# Antibody mutations at the interface with an ACT domain-containing protein

The starting design is an antibody Fv directed at an ACT domain-containing protein from unclassified Chloroflexota. All structures and binding effects are computed rather than measured, and may be mistaken.

Target: MYSEEARYEIHLKGHLDERWAARFEGMSINNNLDPQGFPITVLSGVVADQAALHGVLIKIRDIGIPVISINRIGSK

Starting design: VH: EVQLVESGGGLVKPGGSLKLSCAASGFTFSDYLMSWVRQTPEKRLEWVATIRADGSEKYYPDSVKGRFTISRDNAKNSLYLQMSSLRSEDTAMYYCARALTTTSGYITGFYWGQGTSVTVSS VL: EIVLTQSPALMAASPGEKVTITCSVSLSSSNILIFWYQQKSETSPKPWIYGTSNLVSGVPVRFSGSGSGTSYSLTISSMEAEDAATYYCQQLYGYRPTFGGGTKLEIK

The predicted pose of the binder on its target:
Amino acid sequence: MYSEEARYEIHLKGHLDERWAARFEGMSINNNLDPQGFPITVLSGVVADQAALHGVLIKIRDIGIPVISINRIGSK
Amino acid sequence: EVQLVESGGGLVKPGGSLKLSCAASGFTFSDYLMSWVRQTPEKRLEWVATIRADGSEKYYPDSVKGRFTISRDNAKNSLYLQMSSLRSEDTAMYYCARALTTTSGYITGFYWGQGTSVTVSS
Amino acid sequence: EIVLTQSPALMAASPGEKVTITCSVSLSSSNILIFWYQQKSETSPKPWIYGTSNLVSGVPVRFSGSGSGTSYSLTISSMEAEDAATYYCQQLYGYRPTFGGGTKLEIK
Repeated sequence: MYSEEARYEIHLKGHLDERWAARFEGMSINNNLDPQGFPITVLSGVVADQAALHGVLIKIRDIGIPVISINRIGSK
Repeated sequence: EVQLVESGGGLVKPGGSLKLSCAASGFTFSDYLMSWVRQTPEKRLEWVATIRADGSEKYYPDSVKGRFTISRDNAKNSLYLQMSSLRSEDTAMYYCARALTTTSGYITGFYWGQGTSVTVSS
Repeated sequence: EIVLTQSPALMAASPGEKVTITCSVSLSSSNILIFWYQQKSETSPKPWIYGTSNLVSGVPVRFSGSGSGTSYSLTISSMEAEDAATYYCQQLYGYRPTFGGGTKLEIK
């Protein structure tokens, strides 16, 4: 089982407004644009383990915003 | 190589109108969002407008909203800024700007063109 | 709106000196990405540092960027005459960019 802390970068199709910031404590929310100018959210931060990662994904599911990608950047 | 060449600047009286153009080359113009940014005589940098690659969405700061219109013609690789109700505070060097991207597929900054000068004065 | 405040507005450095230029963010947000431009007289601003700490291709390795929270910096480890320029920081949250006021760096 792989339970090490890691930094993740998650791209979402669309923007998150400020009311969601508290639900993603410990993560940075960057409402940005893709190269063509369509809205994309870059959600990044350190996630303690796989259970915490699934917790983040459940929150995204509850909002209903599509996930474009999930990238493990590296340890720490 | 990426080139952005602005034109159409000049001297105009307050309340007047001016249309800026930008000729783009060295990249697939229709794949990129484009922006206008300006530099004031005091050397402040200010964002002016952004347009999606397909032209479907346009964004402006409150300072120019309702007075400026960004547009593009992807067949001619051209970006435009229609300015109206010009004020002295619109005096600036106007730059056409292409969004930079990272390998992650989101924008992080701009490549700036050569600039065209707009002076709004009595 | 996110306000970026650069300091100092004007400075000079001798060849070989370490230079640090700061960019302060008015509203706190962890991991704000900062972009830096270099502008020389009679030219447009040029991309210099992206994503807070990554050098644009062709930028000399004596440049570095760092920071987090409300404080970000551009550092030149050893000043060279060609580094005399004005430096601007930029943020791009919500596709509404704002810029710092600039730091003019002169060679002594």

Numbering runs sequentially along each chain. Heavy-chain L33, R52 and A53 meet the target's P35–G37 loop, while CDR-H3 lies across target strand residues E9, H11, N32, L33 and V42. The light chain chiefly follows the target strand around S28–L33. Each mutant is compared with the incumbent, the best design so far.

## Heavy-chain R52Y + light-chain L92F

If R52Y + L92F is engineered into this binder, the target is predicted to find it a far looser partner. In the incumbent, heavy-chain R52 hydrogen-bonds to the backbone of target G37 and rests against G37 and F38, whereas light-chain L92 only grazes target N30 and N31. The mutant has no reliable pose. Tyrosine may lack arginine's flexible reach, although L92F could also contribute.

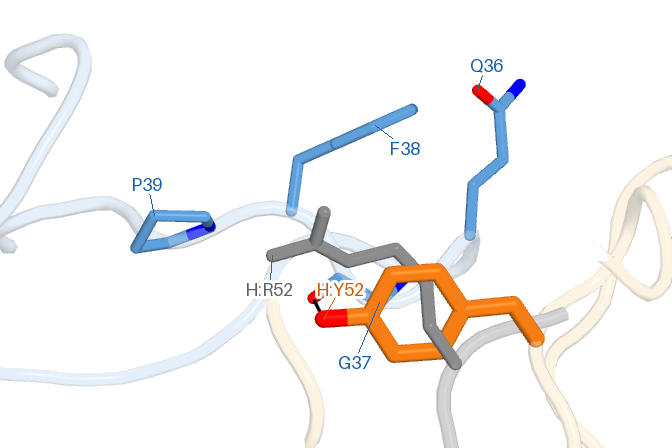
Heavy-chain R52Y near target G37 and F38, with the old side chain gray, the new one orange and target residues blue. The close-ups each come from a single predicted structure, whose polar contacts are dashed; only those that persist from model to model count as bonds in the text.

## Heavy-chain L33F + R52H + light-chain G94Y

What L33F + R52H + G94Y does to predicted binding is weaken it. The original residues hydrogen-bond to the target backbone: heavy-chain L33 at P35, heavy-chain R52 at G37 and light-chain G94 at N31. No dependable pose emerges, so crowding by the new rings and histidine's shorter reach remain conjectures.

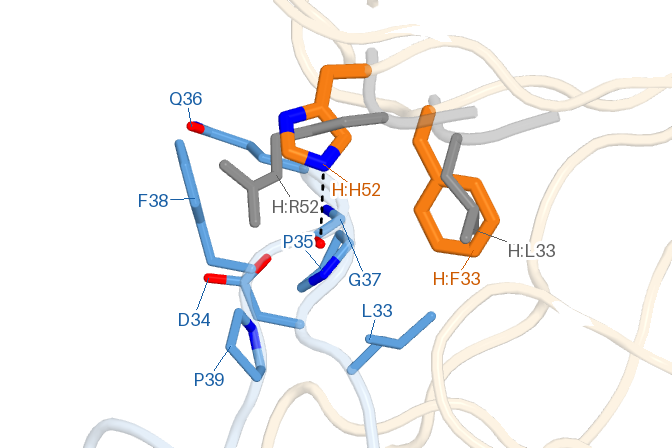
Heavy-chain L33F + R52H beside target residues L33–P39.

## Heavy-chain D31N + S104G + light-chain N31D

As a result of D31N + S104G + N31D, predicted affinity roughly holds. Heavy-chain G104 loses serine's hydrogen bond to target E9 but keeps the backbone bond to H11, suggesting that the hydroxyl is dispensable. Heavy-chain residue 31 still skims target P35 and Q36, and light-chain residue 31 eases away from target S28. The incumbent stays.

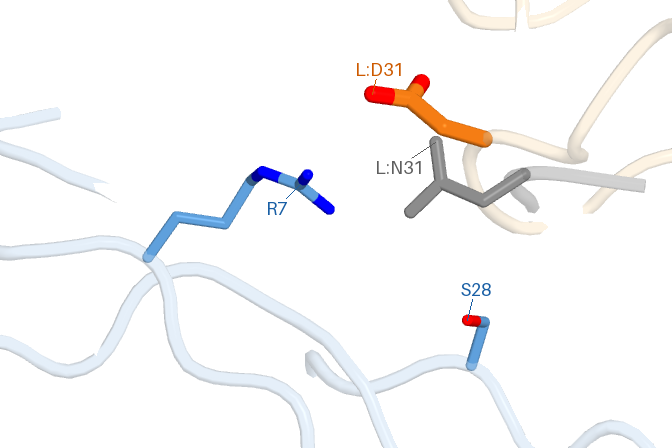
Light-chain N31D near target R7 and S28.

## Heavy-chain R52N + A53M + Y106F

R52N + A53M + Y106F appears highly detrimental to modelled binding. Asparagine shortens the side chain that reaches target G37, methionine adds bulk where alanine fits against target Q36, and phenylalanine removes the hydroxyl from a ring lying on target H11, N32 and V42. Without a credible pose, these effects cannot be separated.

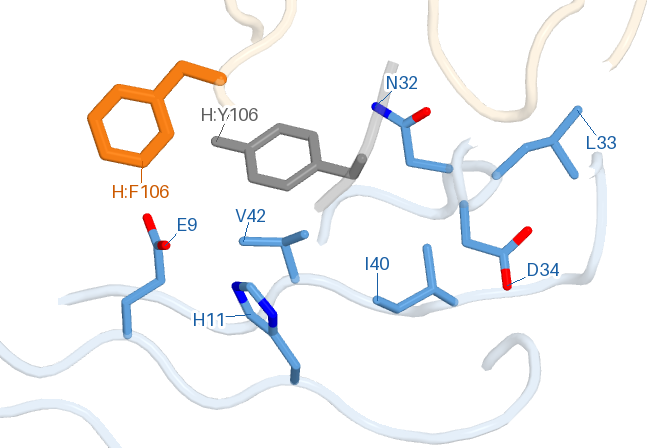
Heavy-chain Y106F, overlaid on the incumbent's pose, near target E9, H11, N32 and V42.

## Heavy-chain S104L + G105P

The predicted effect of S104L + G105P on binding, judged against the incumbent, is an improvement. L104 gives up the hydrogen bonds to target E9 and H11, but P105 settles against target H11 and I40, where glycine offered little contact. Proline may both fill this space and stiffen CDR-H3, though neither mutation is tested alone.

Heavy-chain Y106 now hydrogen-bonds to target E9, while heavy-chain T101 leaves target P35. Light-chain L92 gains a backbone hydrogen bond to target N32, and light-chain G94 switches its bond from target N31 to N30. Both mutations are carried forward.

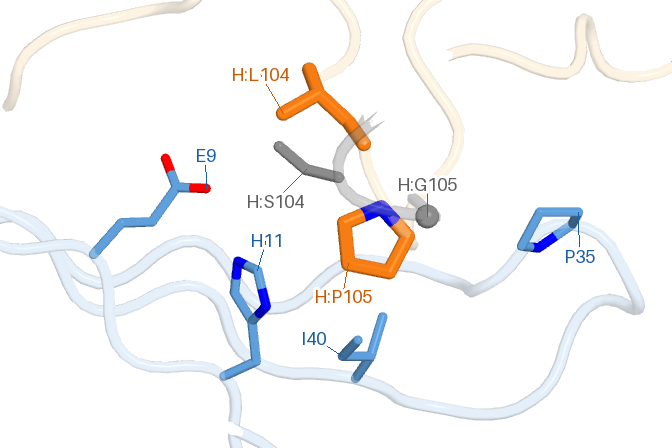
Heavy-chain S104L + G105P beside target E9, H11, P35 and I40.

## Heavy-chain Y106R + light-chain N31Q

With Y106R + N31Q, the binder is predicted to hold the target much less tightly, and its pose is uncertain. Arginine could in principle pair with target E9, but it removes the ring that covers target N32 and V42. That seems the likelier cause, since light-chain N31 only brushes target R7 and S28.

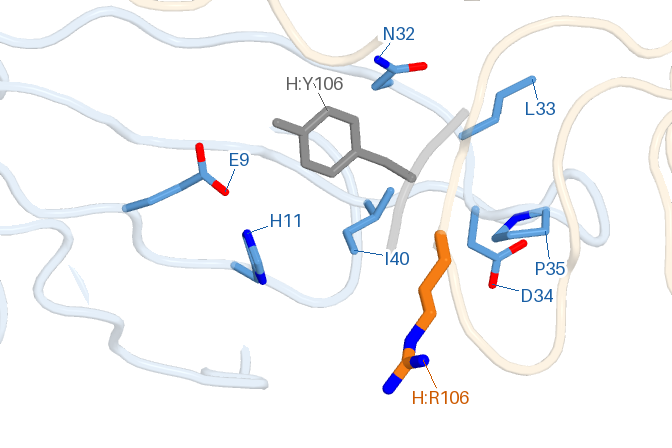
Heavy-chain Y106R, superimposed on the incumbent's pose, near target E9, H11 and N32.

## Heavy-chain L104Y + P105F + I107M

If L104Y + P105F + I107M is introduced, the target is expected to find the binder a much looser partner. Y104 makes only glancing contact with target E9 and N71. F105, despite its size, loses proline's close fit against target H11 and I40. M107 keeps its contacts with target L33 but drops the backbone bond to N32. New packing on target P35 by heavy-chain L33 and A99 apparently does not compensate.

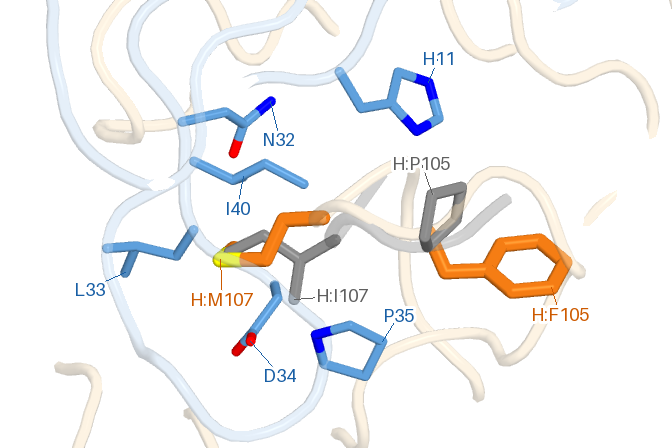
Heavy-chain P105F + I107M near target H11, N32, L33 and I40.

## Heavy-chain R52E + light-chain G94S

What R52E + G94S does to computed binding is weaken it sharply, leaving no trustworthy pose. Glutamate reverses the charge at heavy-chain position 52 and cannot donate a hydrogen bond to the backbone of target G37. Serine might also disturb light-chain G94's backbone bond to target N30.

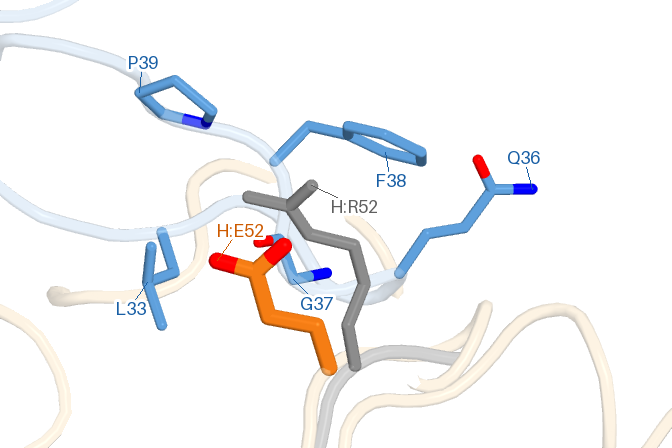
Heavy-chain R52E, placed on the incumbent's pose, beside target Q36, G37 and F38.

## Heavy-chain P105L + I107L + light-chain Y93Q

As a result of P105L + I107L + Y93Q, predicted affinity decreases. Heavy-chain L105 keeps target H11 but trades I40 for I68, while heavy-chain L107 preserves isoleucine's contacts and adds target D34. Light-chain Q93 retains the hydrogen bond to the backbone of target I29 but no longer packs against that residue. Light-chain L92 loses its bond to target N32, although light-chain G94 regains one to target N31. Losing the proline and tyrosine rings may outweigh the gains.

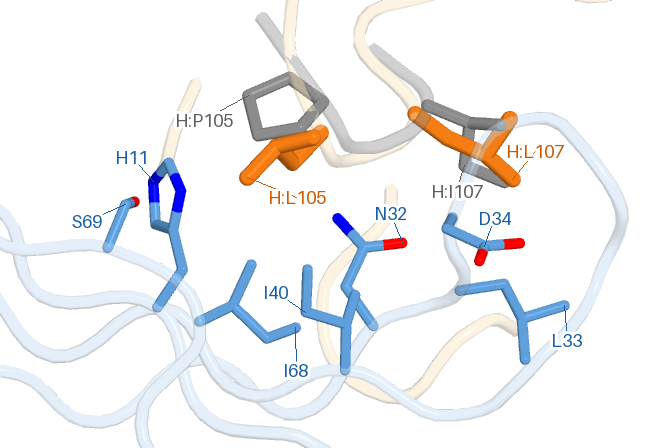
Heavy-chain P105L + I107L near target H11, L33, D34, I40 and I68.

## Heavy-chain T103R + L104S + light-chain R96P

T103R + L104S + R96P appears strongly detrimental to predicted binding, and the model finds no convincing pose. Heavy-chain T103 and light-chain R96 have no persistent target contact, and heavy-chain L104 merely grazes target E9. Direct contacts therefore do not explain the result; altered loop shapes might.

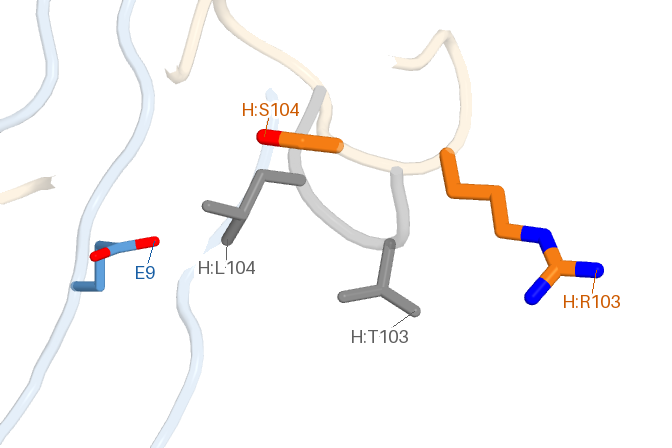
Heavy-chain T103R + L104S with target E9.

## Heavy-chain D31N + light-chain N31Q + G94N

The effect of D31N + N31Q + G94N on modelled binding, judged against the incumbent, is an improvement. Light-chain Q31, longer by a methylene, packs against target S44 instead of brushing R7 and S28. Light-chain N94 keeps the backbone bond to target N30, and its side-chain amide adds a hydrogen bond to the backbone of target N31. Heavy-chain N31 remains peripheral at target P35 and Q36. The light-chain changes are thus the likelier contributors, though neither is isolated. All three mutations are carried forward.

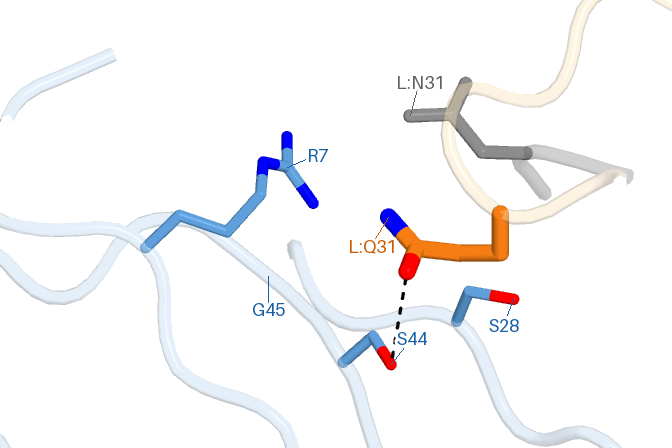
Light-chain N31Q near target R7, S28 and S44.

## Heavy-chain P105E + Y106D

With P105E + Y106D, the binder is expected to bind far less tightly and has no well-defined pose. The rings that sit on target H11, I40, N32 and V42 give way to carboxylates. These probably suit the partly hydrophobic surface poorly, and target E9, tyrosine's hydrogen-bond partner, may repel them.

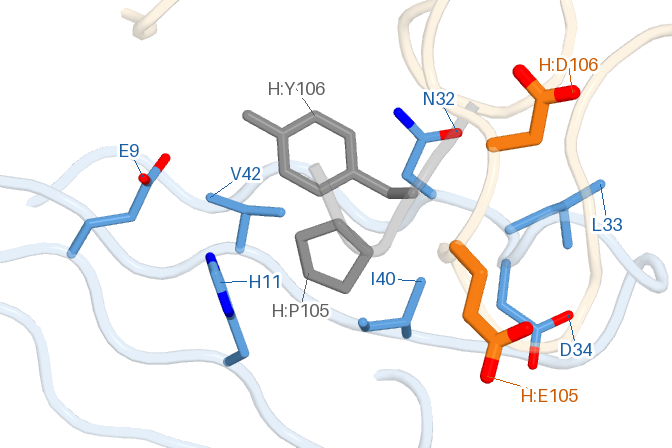
Heavy-chain P105E + Y106D, overlaid on the incumbent's pose, near target E9, H11, I40 and V42.

## Heavy-chain Y106L + light-chain Q31N

If Y106L + Q31N is built into the binder, the target is predicted to find it a much looser partner. Heavy-chain L106 still packs on target N32 and V42 and adds I40, but it cannot hydrogen-bond to E9. Light-chain N31 leaves target S44, instead bonding to S28 and resting on N30. Hydrophobic contact alone may be insufficient at heavy-chain position 106, although the reversion could share responsibility.

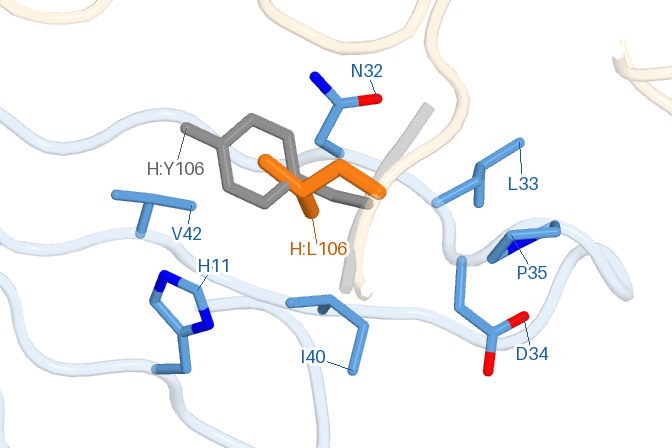
Heavy-chain Y106L beside target N32, I40 and V42.

## Heavy-chain L104S + light-chain Q31N + N94S

What L104S + Q31N + N94S does to predicted binding is weaken it greatly. Light-chain N31 loses target S44, and light-chain S94 forms neither of asparagine's hydrogen bonds with target N30 and N31. Heavy-chain Y59 also comes off target L33, while heavy-chain T101 returns to target P35. Heavy-chain residue 104 has no stable contact in either form, so the shortened light-chain side chains offer the more direct explanation.

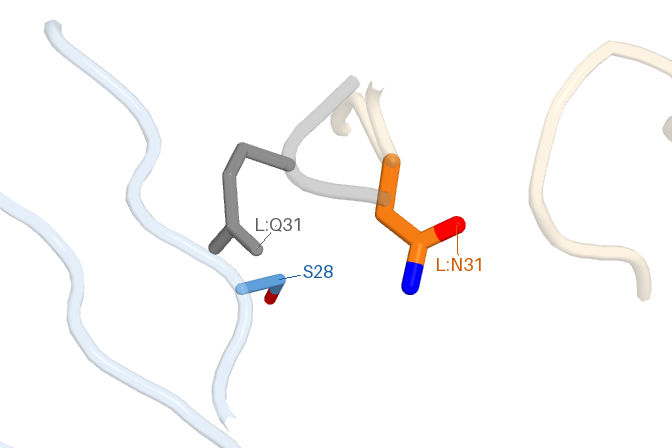
Light-chain Q31N near target S28, with the incumbent superimposed on the mutant's pose.

## Heavy-chain R52Y + light-chain N94D

As a result of R52Y + N94D, computed affinity falls steeply, and no reliable pose is found. Tyrosine again replaces the arginine that meets target G37 and F38. Aspartate matches asparagine in size but lacks its amide donor, probably forfeiting the bond to the backbone of target N31. Either change could be responsible.

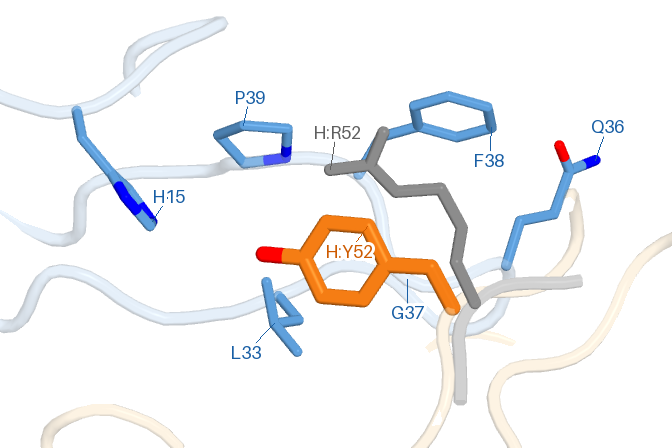
Heavy-chain R52Y, placed on the incumbent's pose, beside target Q36, G37 and F38.

## Heavy-chain L33I + light-chain Y93R

L33I + Y93R appears highly detrimental to modelled binding, and the antibody adopts a different pose. Heavy-chain L33 packs on target L33, Q36 and G37 and forms a backbone bond with P35, whereas isoleucine only packs on P35. Light-chain R93 lies against target F38, abandoning tyrosine's contacts with I29 and N30. These differences may follow from the shift rather than cause it.

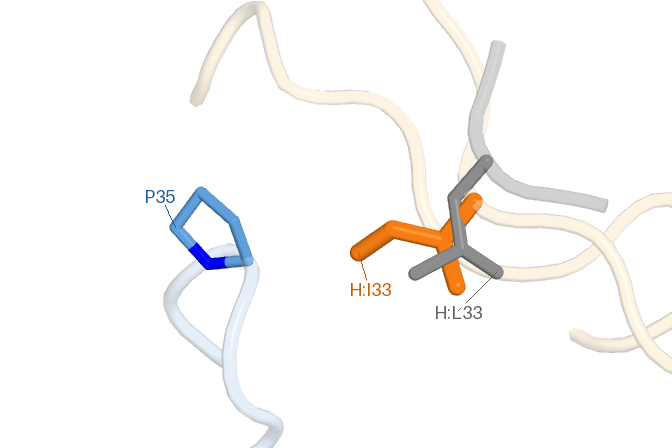
Heavy-chain L33I near target P35, with the incumbent laid onto the mutant's pose.

## The final design

The best design carries heavy-chain D31N + S104L + G105P and light-chain N31Q + G94N. It is predicted to bind far better than the starting design, with moderate confidence in the modelled interface.

Final design: VH: EVQLVESGGGLVKPGGSLKLSCAASGFTFSNYLMSWVRQTPEKRLEWVATIRADGSEKYYPDSVKGRFTISRDNAKNSLYLQMSSLRSEDTAMYYCARALTTTLPYITGFYWGQGTSVTVSS VL: EIVLTQSPALMAASPGEKVTITCSVSLSSSQILIFWYQQKSETSPKPWIYGTSNLVSGVPVRFSGSGSGTSYSLTISSMEAEDAATYYCQQLYNYRPTFGGGTKLEIK

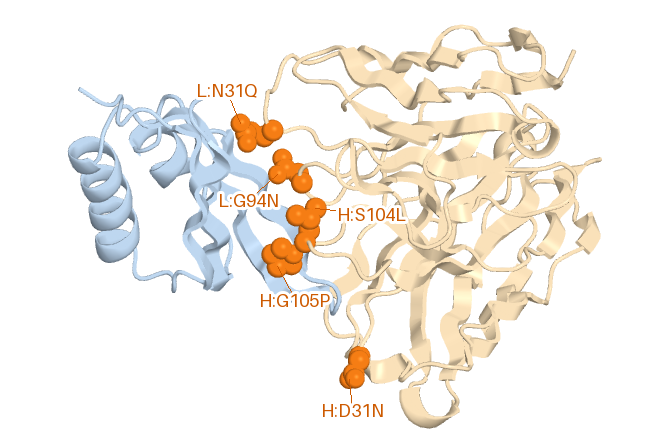
The final complex, with the target pale blue, the binder pale orange and side chains that differ from the start as orange spheres.

## What this target wants from a binder

The predictions favor a binder that hydrogen-bonds extensively to the target backbone from I29 to G37. At the loop end, they favor leucine at heavy-chain 33, a small residue at 53 and arginine at 52, whose long donor side chain reaches target G37. In CDR-H3, they favor compact P105 against target H11 and I40, Y106 with its ring on target N32 and V42 and its hydroxyl toward E9, and I107 on target L33. On the light chain, they favor Q31 reaching target S44, Y93 along target I29 and N30, N94 donating to the backbone of target N31, and Y95, never varied, against target H15, N32 and L33.

The predictions disfavor replacing heavy-chain R52 or Y106, putting bulky or acidic residues at heavy-chain 105, and shortening light-chain Q31 and N94. Because every mutant combines mutations, these preferences are inferences from the combinations tried.